# Mutating a minibinder against a bacterial sterol-binding protein

The target is a bacterial sterol-binding protein: MASIPTIPADTSVEKLLSEVMPKVALEQLTNSNAPTELAGTEITMAVDISGDVYSYTLKDGSKVTFNKGDIASAKLRLKISKDDMEKMIKTQNLDMILGIQNDLNKAKYNALNSLKGSFVAEITNDDGSVFKIQAILNGAMEPSSVFKMSAKDSSALMRKETNPVNLFMSGAMKIEGDMGFAMGTQPLFT

The minibinder starts as: SLRRRIIKKEEQEEAKKLMEEWKKKYKEEVEEAKKEGEDVEEVKNDLIDEFLKEFDELMEEFEKLL

Backbone model:
């Protein structure tokens, strides 16, 4: 299983999304069973930084293509303000971005194809500031949910050191909005 | 239309109530397991499995009402 790398705090948004992200995604896919399980599939993703869009196409669980620009009907669209993205880089809180393809499997692929809705992850840093990542699944803004957790817990989640139900039950993560949709996203993080 | 919205709102409140009741039950049973020297991680996993089953059953009941 590929680990999530630590990226230098002075990395630019452009370099992170155009160079680092495709490399990390490819490494995560090739160090997993994704090439076997996801043969014949295609996953489209977009990262929208205050209107500047970076898109990615993952084919056959083994190939990653990057394109500077939007891609219509992305299965997963992440929206992040530029200020939040820069703070995430500076504080090295990138696991929610870099860990998306970690252990990608058939169950996660099925979830990405079938889930319609959006959620916001509200991540509280050690200094008390909050950054927000909105995930939009298959172009749908509703139903919607909000997940609130610390930066430390969000990193543990993406590194498979915990799971979303553990965080909720312990009180470390709060869930607001549509509960059915929120619980339906669990396969994306397990 | 209007009846559907009222039922849907009640369904969301029911789901929220189930989740909060299980969160409280989880905390209480985990604390009890610690006091009695039981396998705390096994208790946690069992509680999570039971919760997921009950939550799935509730979602299925909501679908039958549509």
């Amino acid at each position: 299983m590929a680990s999530i790398p630590t990226i230098p705090a002075d990395t630019s948004v452009e370099k992170l999304l155009s160079e680092v992200m495709p490399k990390v995604a490819l490494e995560q896919l090739t160090n997993s069973n994704a090439p076997t399980e996801l043969a014949g599939t295609e996953i489209t993703m977009a990262v929208d930084i205050s209107g500047d869009v970076y898109s990615y196409t993952l084919k056959d669980g083994s190939k990653v293509t990057f394109n500077k620009g939007d891609i219509a009907s992305a299965k997963l669209r992440l929206k992040i303000s530029k200020d939040d993205m820069e703070k995430m880089i500076k504080t090295q809180n990138l696991d929610m971005i870099l860990g998306i393809q970690n252990d990608l499997n058939k169950a996660k692929y099925n979830a990405l194809n079938s889930l319609k809705g959006s959620f916001v992850a509200e991540i509280t840093n050690d200094d008390g500031s909050v950054f927000k990542i909105q995930a939009i699944l298959n172009g749908a803004m509703e139903p919607s949910s909000v997940f609130k957790m610390s930066a430390k817990d969000s990193s543990a989640l993406m590194r498979k050191e915990t799971n979303p139900v553990n965080l909720f039950m312990s009180g470390a993560m709060k869930i607001e909005g549509d509960m059915g949709f929120a619980m339906g996203t669990q396969p994306l993080f397990t | 239309s209007l009846r559907r919205r009222i039922i849907k709102k009640e369904e969301q409140e029911e789901a929220k109530k189930l989740m909060e009741e299980w969160k409280k039950k989880y905390k209480e049973e985990v604390e009890e397991a610690k006091k009695e020297g039981e396998d705390v991680e096994e208790v946690k996993n069992d509680l999570i499995d039971e919760f997921l089953k009950e939550f799935d059953e509730l979602m299925e009941e909501f679908e039958k009402l549509l």

All structures and binding outcomes here are computed predictions rather than measurements.

## Y26V

What happens when Y26, in the binder's first helix, becomes valine?

Predicted binding is much weaker, and the starting design remains the parent sequence. Valine still lies against the target's M169, as tyrosine does, and the binder's K44 even gains a hydrogen bond to target N166. The contacts alone do not explain the loss.

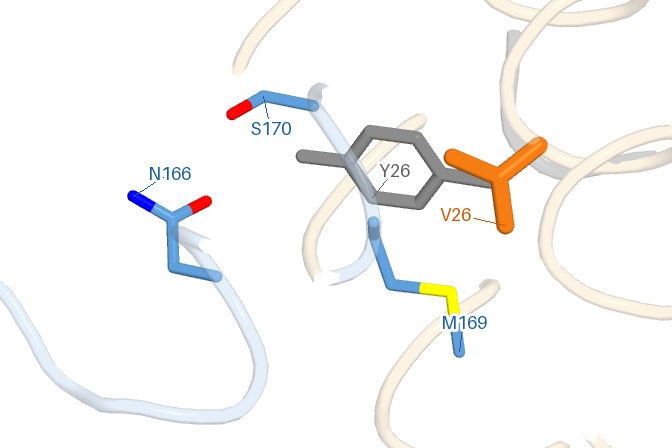
Y26V is shown with the old side chain in gray, the new one in orange, and target residues N166, M169 and S170 in blue. Only one of the repeated predictions is pictured each time, with dashes for its possible hydrogen bonds; the text counts only contacts that most of the models share.

## Q12Y

How does tyrosine fare in place of Q12, earlier in the same helix?

The modelled interaction gets far weaker. Glutamine hydrogen-bonds to D178 in a target loop and to the backbone of the neighbouring M179. Tyrosine gives up these bonds and simply rests against target G177, which suggests that a bulky ring cannot place its polar group where this site needs one.

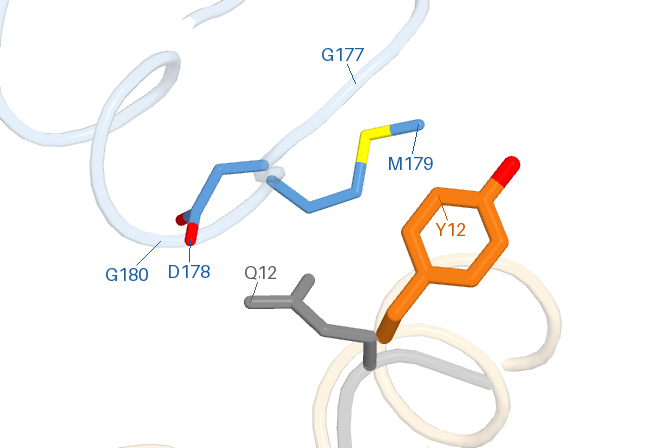
Q12Y is shown beside target residues G177, D178, M179 and G180.

## K16T and K23A

What if two lysines in the binder's first helix are shortened together, through K16T and K23A?

The pair is predicted to impair binding severely. T16 keeps the lysine's contact with target M179, while A23 still meets target F168 but no longer reaches M169. Lysine has a long hydrocarbon stem that can cover nonpolar surface, so lost coverage is a plausible cause, though this mutant cannot tell us which mutation is responsible.

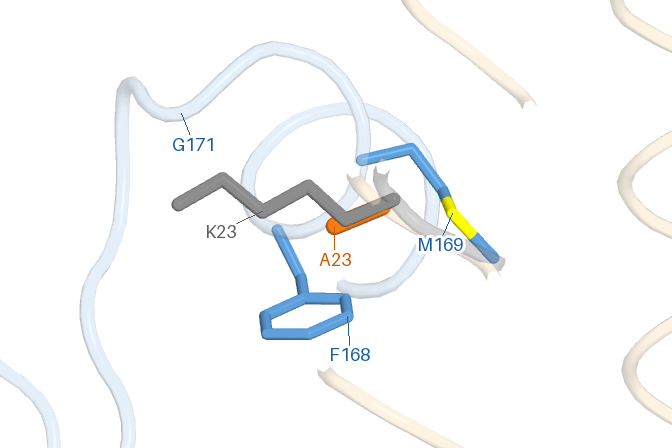
K23A appears with target residues F168, M169 and G171.

## K23V

And if the binder's K23 alone is changed, this time to valine?

Predicted binding is much weaker. The lysine lies across target F168 and M169, whereas the mutant cannot be placed reliably on the target. Valine is short and branches close to the backbone, so it may both lack the reach and sit less comfortably in a helix.

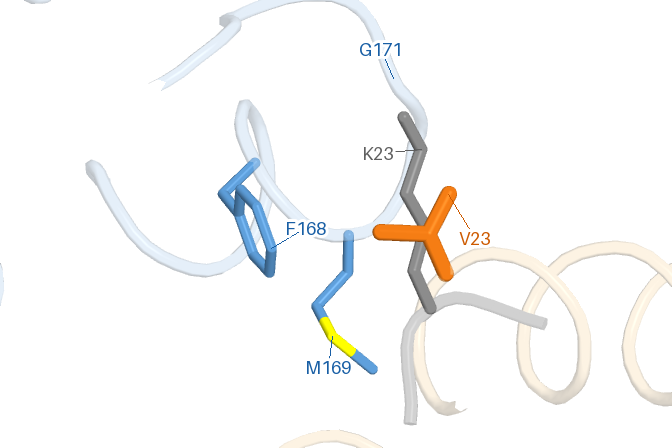
K23V is drawn near target residues F168, M169 and G171.

## F51P

What does proline do in place of F51, in the binder's second helix?

It greatly weakens the modelled interaction, leaving no dependable binding arrangement. The parent's phenylalanine sits among the target's hydrophobic V165, M169 and M183. Proline removes that ring and also lacks the backbone hydrogen-bond donor that a helix uses, so the mutation probably disturbs both the packing and the helix beneath it.

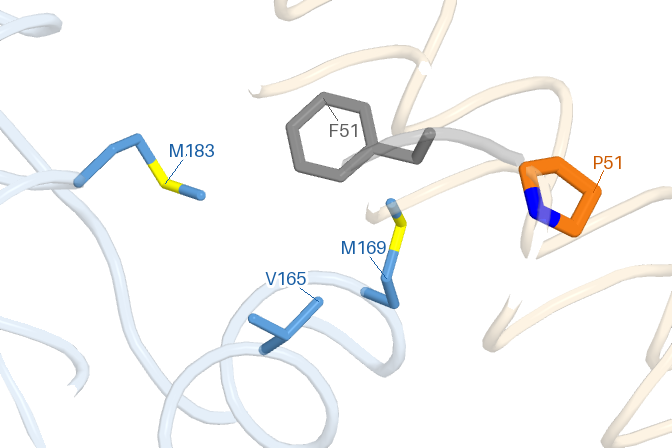
The F51P mutant is laid onto the parent's pose, with target residues V165, M169 and M183.

## K16L and M19Q

How does the binder respond to K16L combined with M19Q, both in its first helix?

Predicted binding is weaker. L16 leaves target M179 and only grazes I175. Q19 stays against target F168 and hydrogen-bonds to the backbone of F168 and M173, but loses methionine's contacts with M179 and M183.

The binder also shifts. Its Q12 trades hydrogen bonds for packing on target M179, and its K23 leaves target F168. Binder K8 forms a salt bridge with target D178, but binder E11 brings a like charge near that same residue. The new polar contacts apparently do not repay the losses, although neither mutation can be singled out.

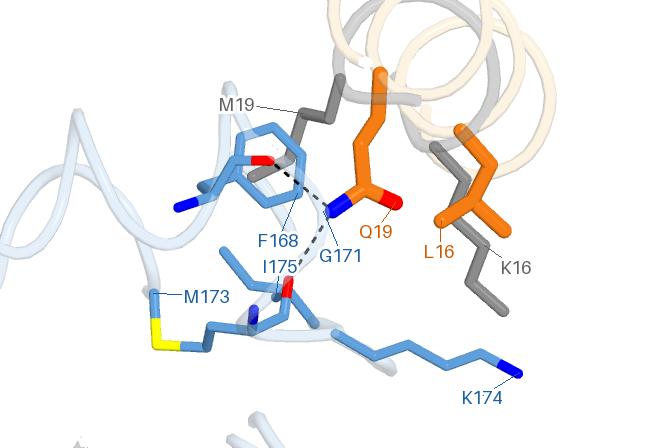
M19Q and K16L are shown with the old binder laid onto the new pose, near target residues F168, G171, M173, K174 and I175.

## K16L and M19W

What if the binder's K16L is paired with M19W instead?

This combination is predicted to impair binding heavily, and the mutant's position on the target is uncertain. In the parent, K16 touches target M179, and M19 fits among target F168, M179 and M183. A rigid tryptophan may be too large for a space that suits flexible methionine, but K16L could contribute as well.

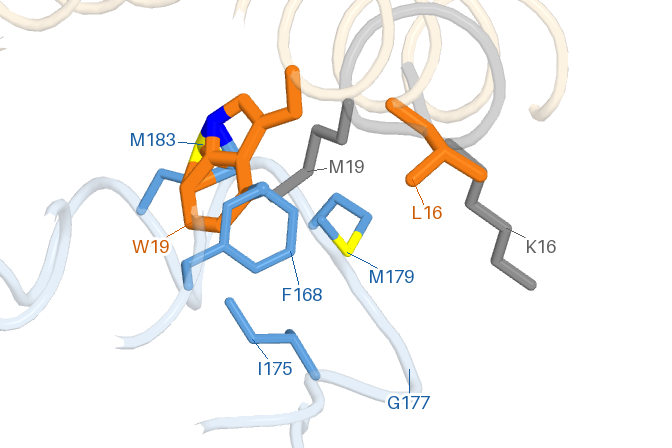
M19W and K16L appear with target residues F168, I175, G177, M179 and M183.

## L52K

What is the effect of replacing L52, in the binder's second helix, with lysine?

The modelled interaction gets much weaker. Leucine only brushes target V165, M183 and Q186, while lysine packs against V165, and binder Y26 gains a contact with target S170. These contacts do not account for the drop. One possibility is the cost of holding a charge beside a nonpolar patch.

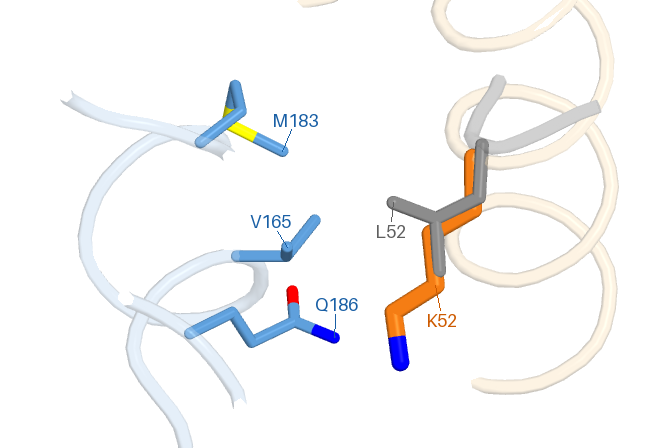
L52K is shown alongside target residues V165, M183 and Q186.

## Q12N

What comes of shortening the binder's Q12 by one carbon, to asparagine?

Predicted binding is stronger, and Q12N enters the parent sequence. Asparagine keeps the hydrogen bond to the backbone of target M179 and exchanges the bond to D178 for one to the backbone of G177. Elsewhere, binder I48 loses touch with target N166. The shorter amide may match the loop's backbone better, with less flexibility to give up on binding.

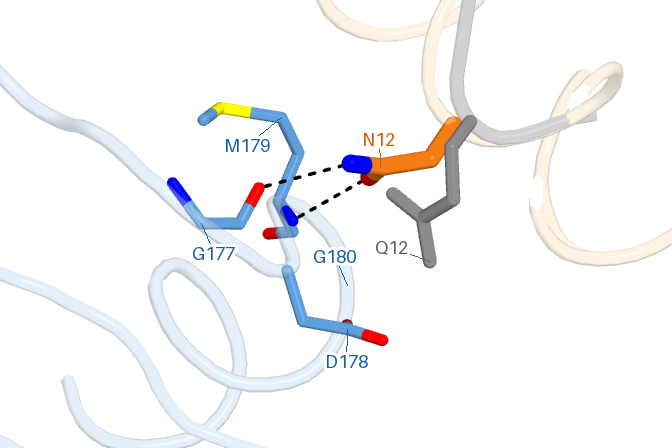
Q12N is drawn with target residues G177, D178, M179 and G180.

## K16W

With N12 in place, how does tryptophan fare at the binder's K16?

It is predicted to impair binding, so lysine stays. Tryptophan keeps the contact with target M179, extends onto I175 and E176, and hydrogen-bonds to the backbone of G177. Binder W22 and I48 also pick up contacts with target M169 and N166, respectively. None of this explains the decline, a reminder that added contacts need not make a better design.

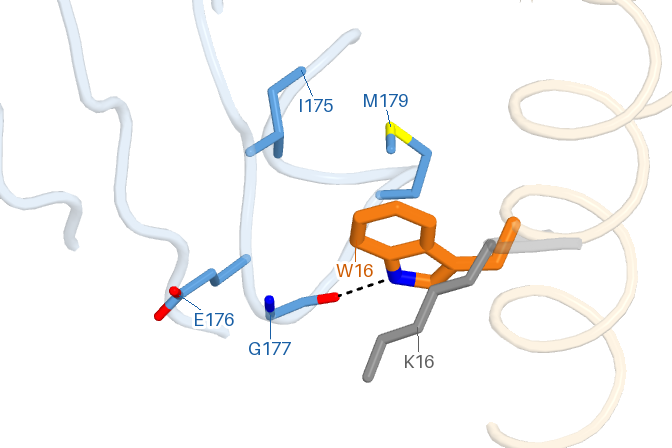
K16W appears beside target residues I175, E176, G177 and M179.

## F51I

What happens if the binder's F51 becomes isoleucine, another hydrophobic residue?

The modelled interaction gets weaker. Isoleucine holds on to target M169 but does not reach M183, while binder W22 gains contact with M169. The phenyl ring seems to matter because it spans the gap between these methionines, which the smaller, branched side chain does not.

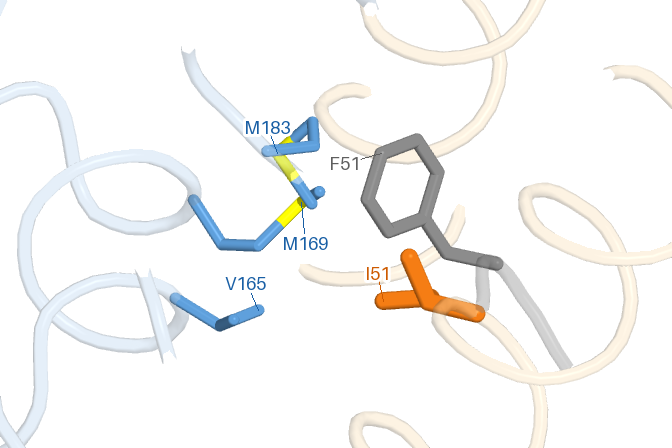
F51I is shown with target residues V165, M169 and M183.

## M19R

How does arginine compare with the binder's M19?

Predicted binding is far weaker, and no trustworthy placement of the mutant emerges. Methionine nestles among target F168, M179 and M183, none of which offers an opposite charge to arginine. Together with the glutamine and tryptophan double mutants, this points to a site that prefers a flexible, nonpolar side chain of moderate size.

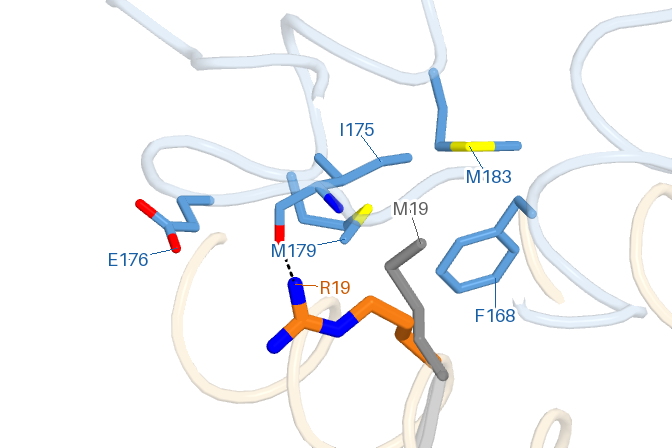
M19R is drawn near target residues F168, I175, E176, M179 and M183.

## K27Q and D49N

What follows when K27Q in the binder's first helix is combined with D49N in its second?

The pair is predicted to improve binding, and both mutations join Q12N in the parent sequence. K27 has no lasting contact with the target, whereas Q27 hydrogen-bonds to the backbone of target M169 and S170, at the end of a helix. Binder position 49 makes no consistent target contact as either residue. The new bonds are a plausible explanation, but D49N also removes a charge, and the effects are not separated here.

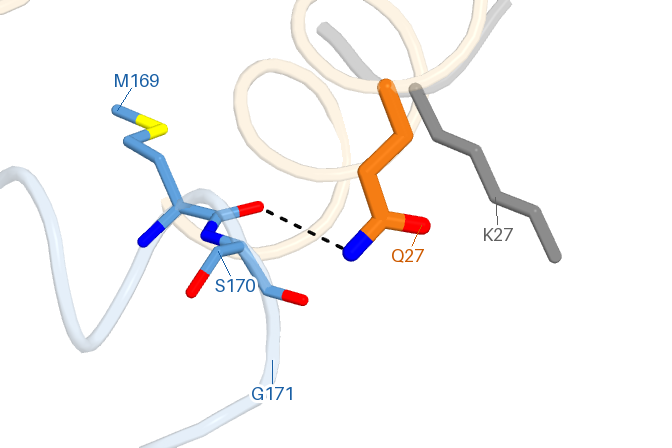
K27Q appears with target residues M169, S170 and G171.

## N12I

What if the binder's N12 now gives way to isoleucine?

The modelled interaction gets much weaker. Asparagine bonds to the backbone of target G177 and M179 and rests on D178, while isoleucine merely skims G177 and D178. A new salt bridge from binder K8 to target D178 does not compensate. Isoleucine is similar in size but its side chain cannot hydrogen-bond, so the amide is probably what counts here.

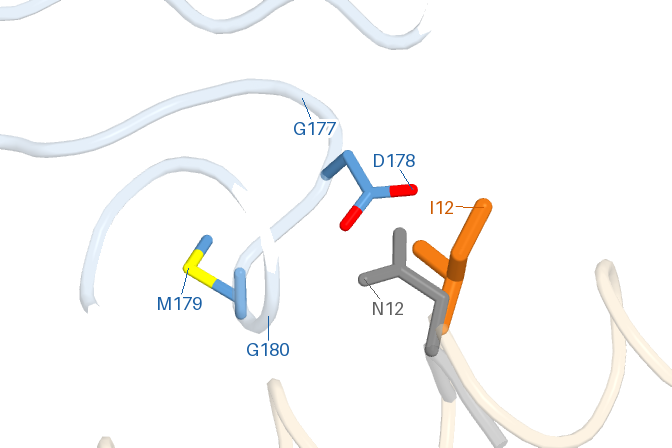
N12I is shown next to target residues G177, D178, M179 and G180.

## F55G

What does removing a side chain from the binder's second helix do, as in F55G?

It is predicted to impair binding sharply. Phenylalanine covers target G180 and M183, while glycine hardly reaches M183. Binder F51 also loses target M183, and binder Q27 loses its bond to target S170. New contacts from binder N12 and L52, to target M179 and V165 respectively, do not make up for this. Glycine probably leaves a gap at the interface and may loosen the helix too.

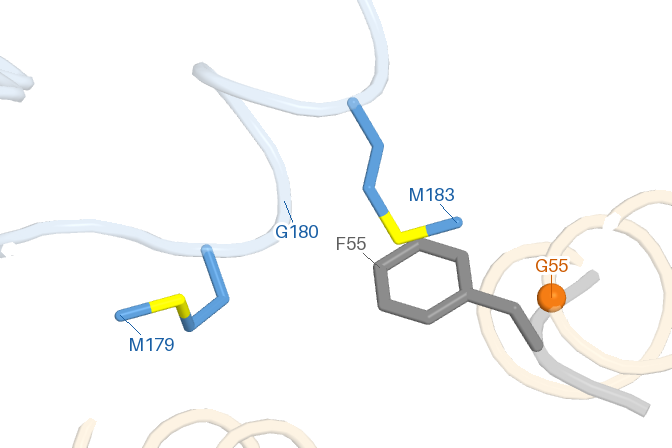
F55G is drawn with target residues M179, G180 and M183.

## Y26T

How does threonine fare in place of the binder's Y26?

Predicted binding is essentially unchanged, and the parent sequence keeps tyrosine. Threonine maintains the contact with target M169, binder K44 gains a hydrogen bond to target N166, and binder F55 loses target G180.

The aromatic ring therefore looks dispensable in this parent. Valine has much the same shape and contacts, yet is predicted to be very costly in the starting design. The difference could lie in threonine's hydroxyl or in the mutations adopted since, including the adjacent K27Q.

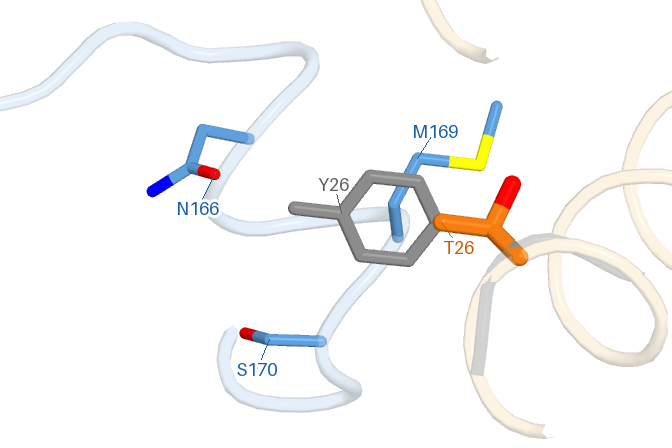
Y26T appears beside target residues N166, M169 and S170.

## W22V and Q27L

What results from making W22V and Q27L together in the binder's first helix?

Predicted binding is much weaker, and neither mutation is kept. V22 still touches target M169, as tryptophan does, but L27 only grazes it and cannot form glutamine's hydrogen bonds to the target backbone. Binder F55 swaps target G180 for Q186, and binder M59 and F62 meet target M183. The result fits a useful role for Q27, though the loss of tryptophan's bulk may matter too.

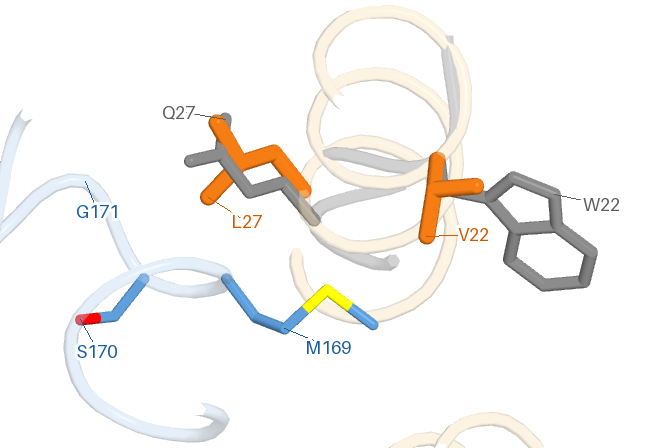
Q27L and W22V are shown with target residues M169, S170 and G171.

## Q12N, K27Q and D49N together

Which design comes out best overall?

It carries Q12N, K27Q and D49N. Its predicted binding is far stronger than that of the starting design, and its interface is modelled with confidence.

Its sequence is: SLRRRIIKKEENEEAKKLMEEWKKKYQEEVEEAKKEGEDVEEVKNDLINEFLKEFDELMEEFEKLL

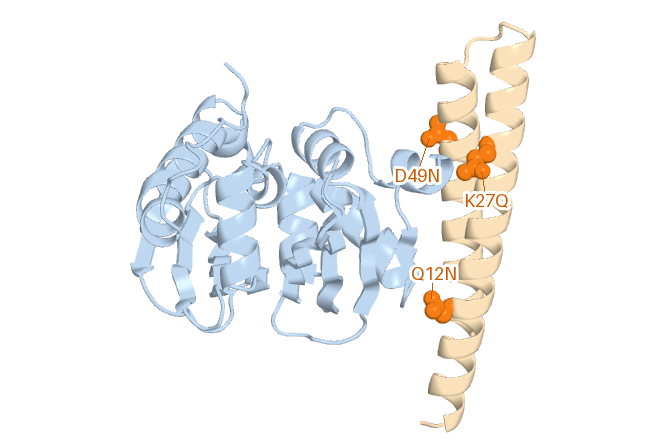
The whole final complex is shown with the target in pale blue, the binder in pale orange, and side chains that differ from the start as orange spheres.

So what does this target want from a binder?

The predictions favor nonpolar cover for the target's V165, F168, M169, M179 and M183. On the binder, that means a flexible methionine at 19 and phenyl rings at 51 and 55, surrounded by A15, W22, I48 and the long stems of K16 and K23. Position 26 accepts tyrosine or threonine in the final background.

Beside this patch, the predictions favor neutral amides that hydrogen-bond to the target's backbone. Asparagine at binder position 12 reaches target G177 and M179, and glutamine at 27, adopted together with D49N, reaches target M169 and S170.

They argue against tyrosine or isoleucine at binder position 12, tryptophan at 16, positive charge at 19 or 52, valine at 23 and, at least in the starting design, valine at 26. They also disfavor giving up the rings at 51 and 55, above all for proline or glycine, which tend to destabilize a helix.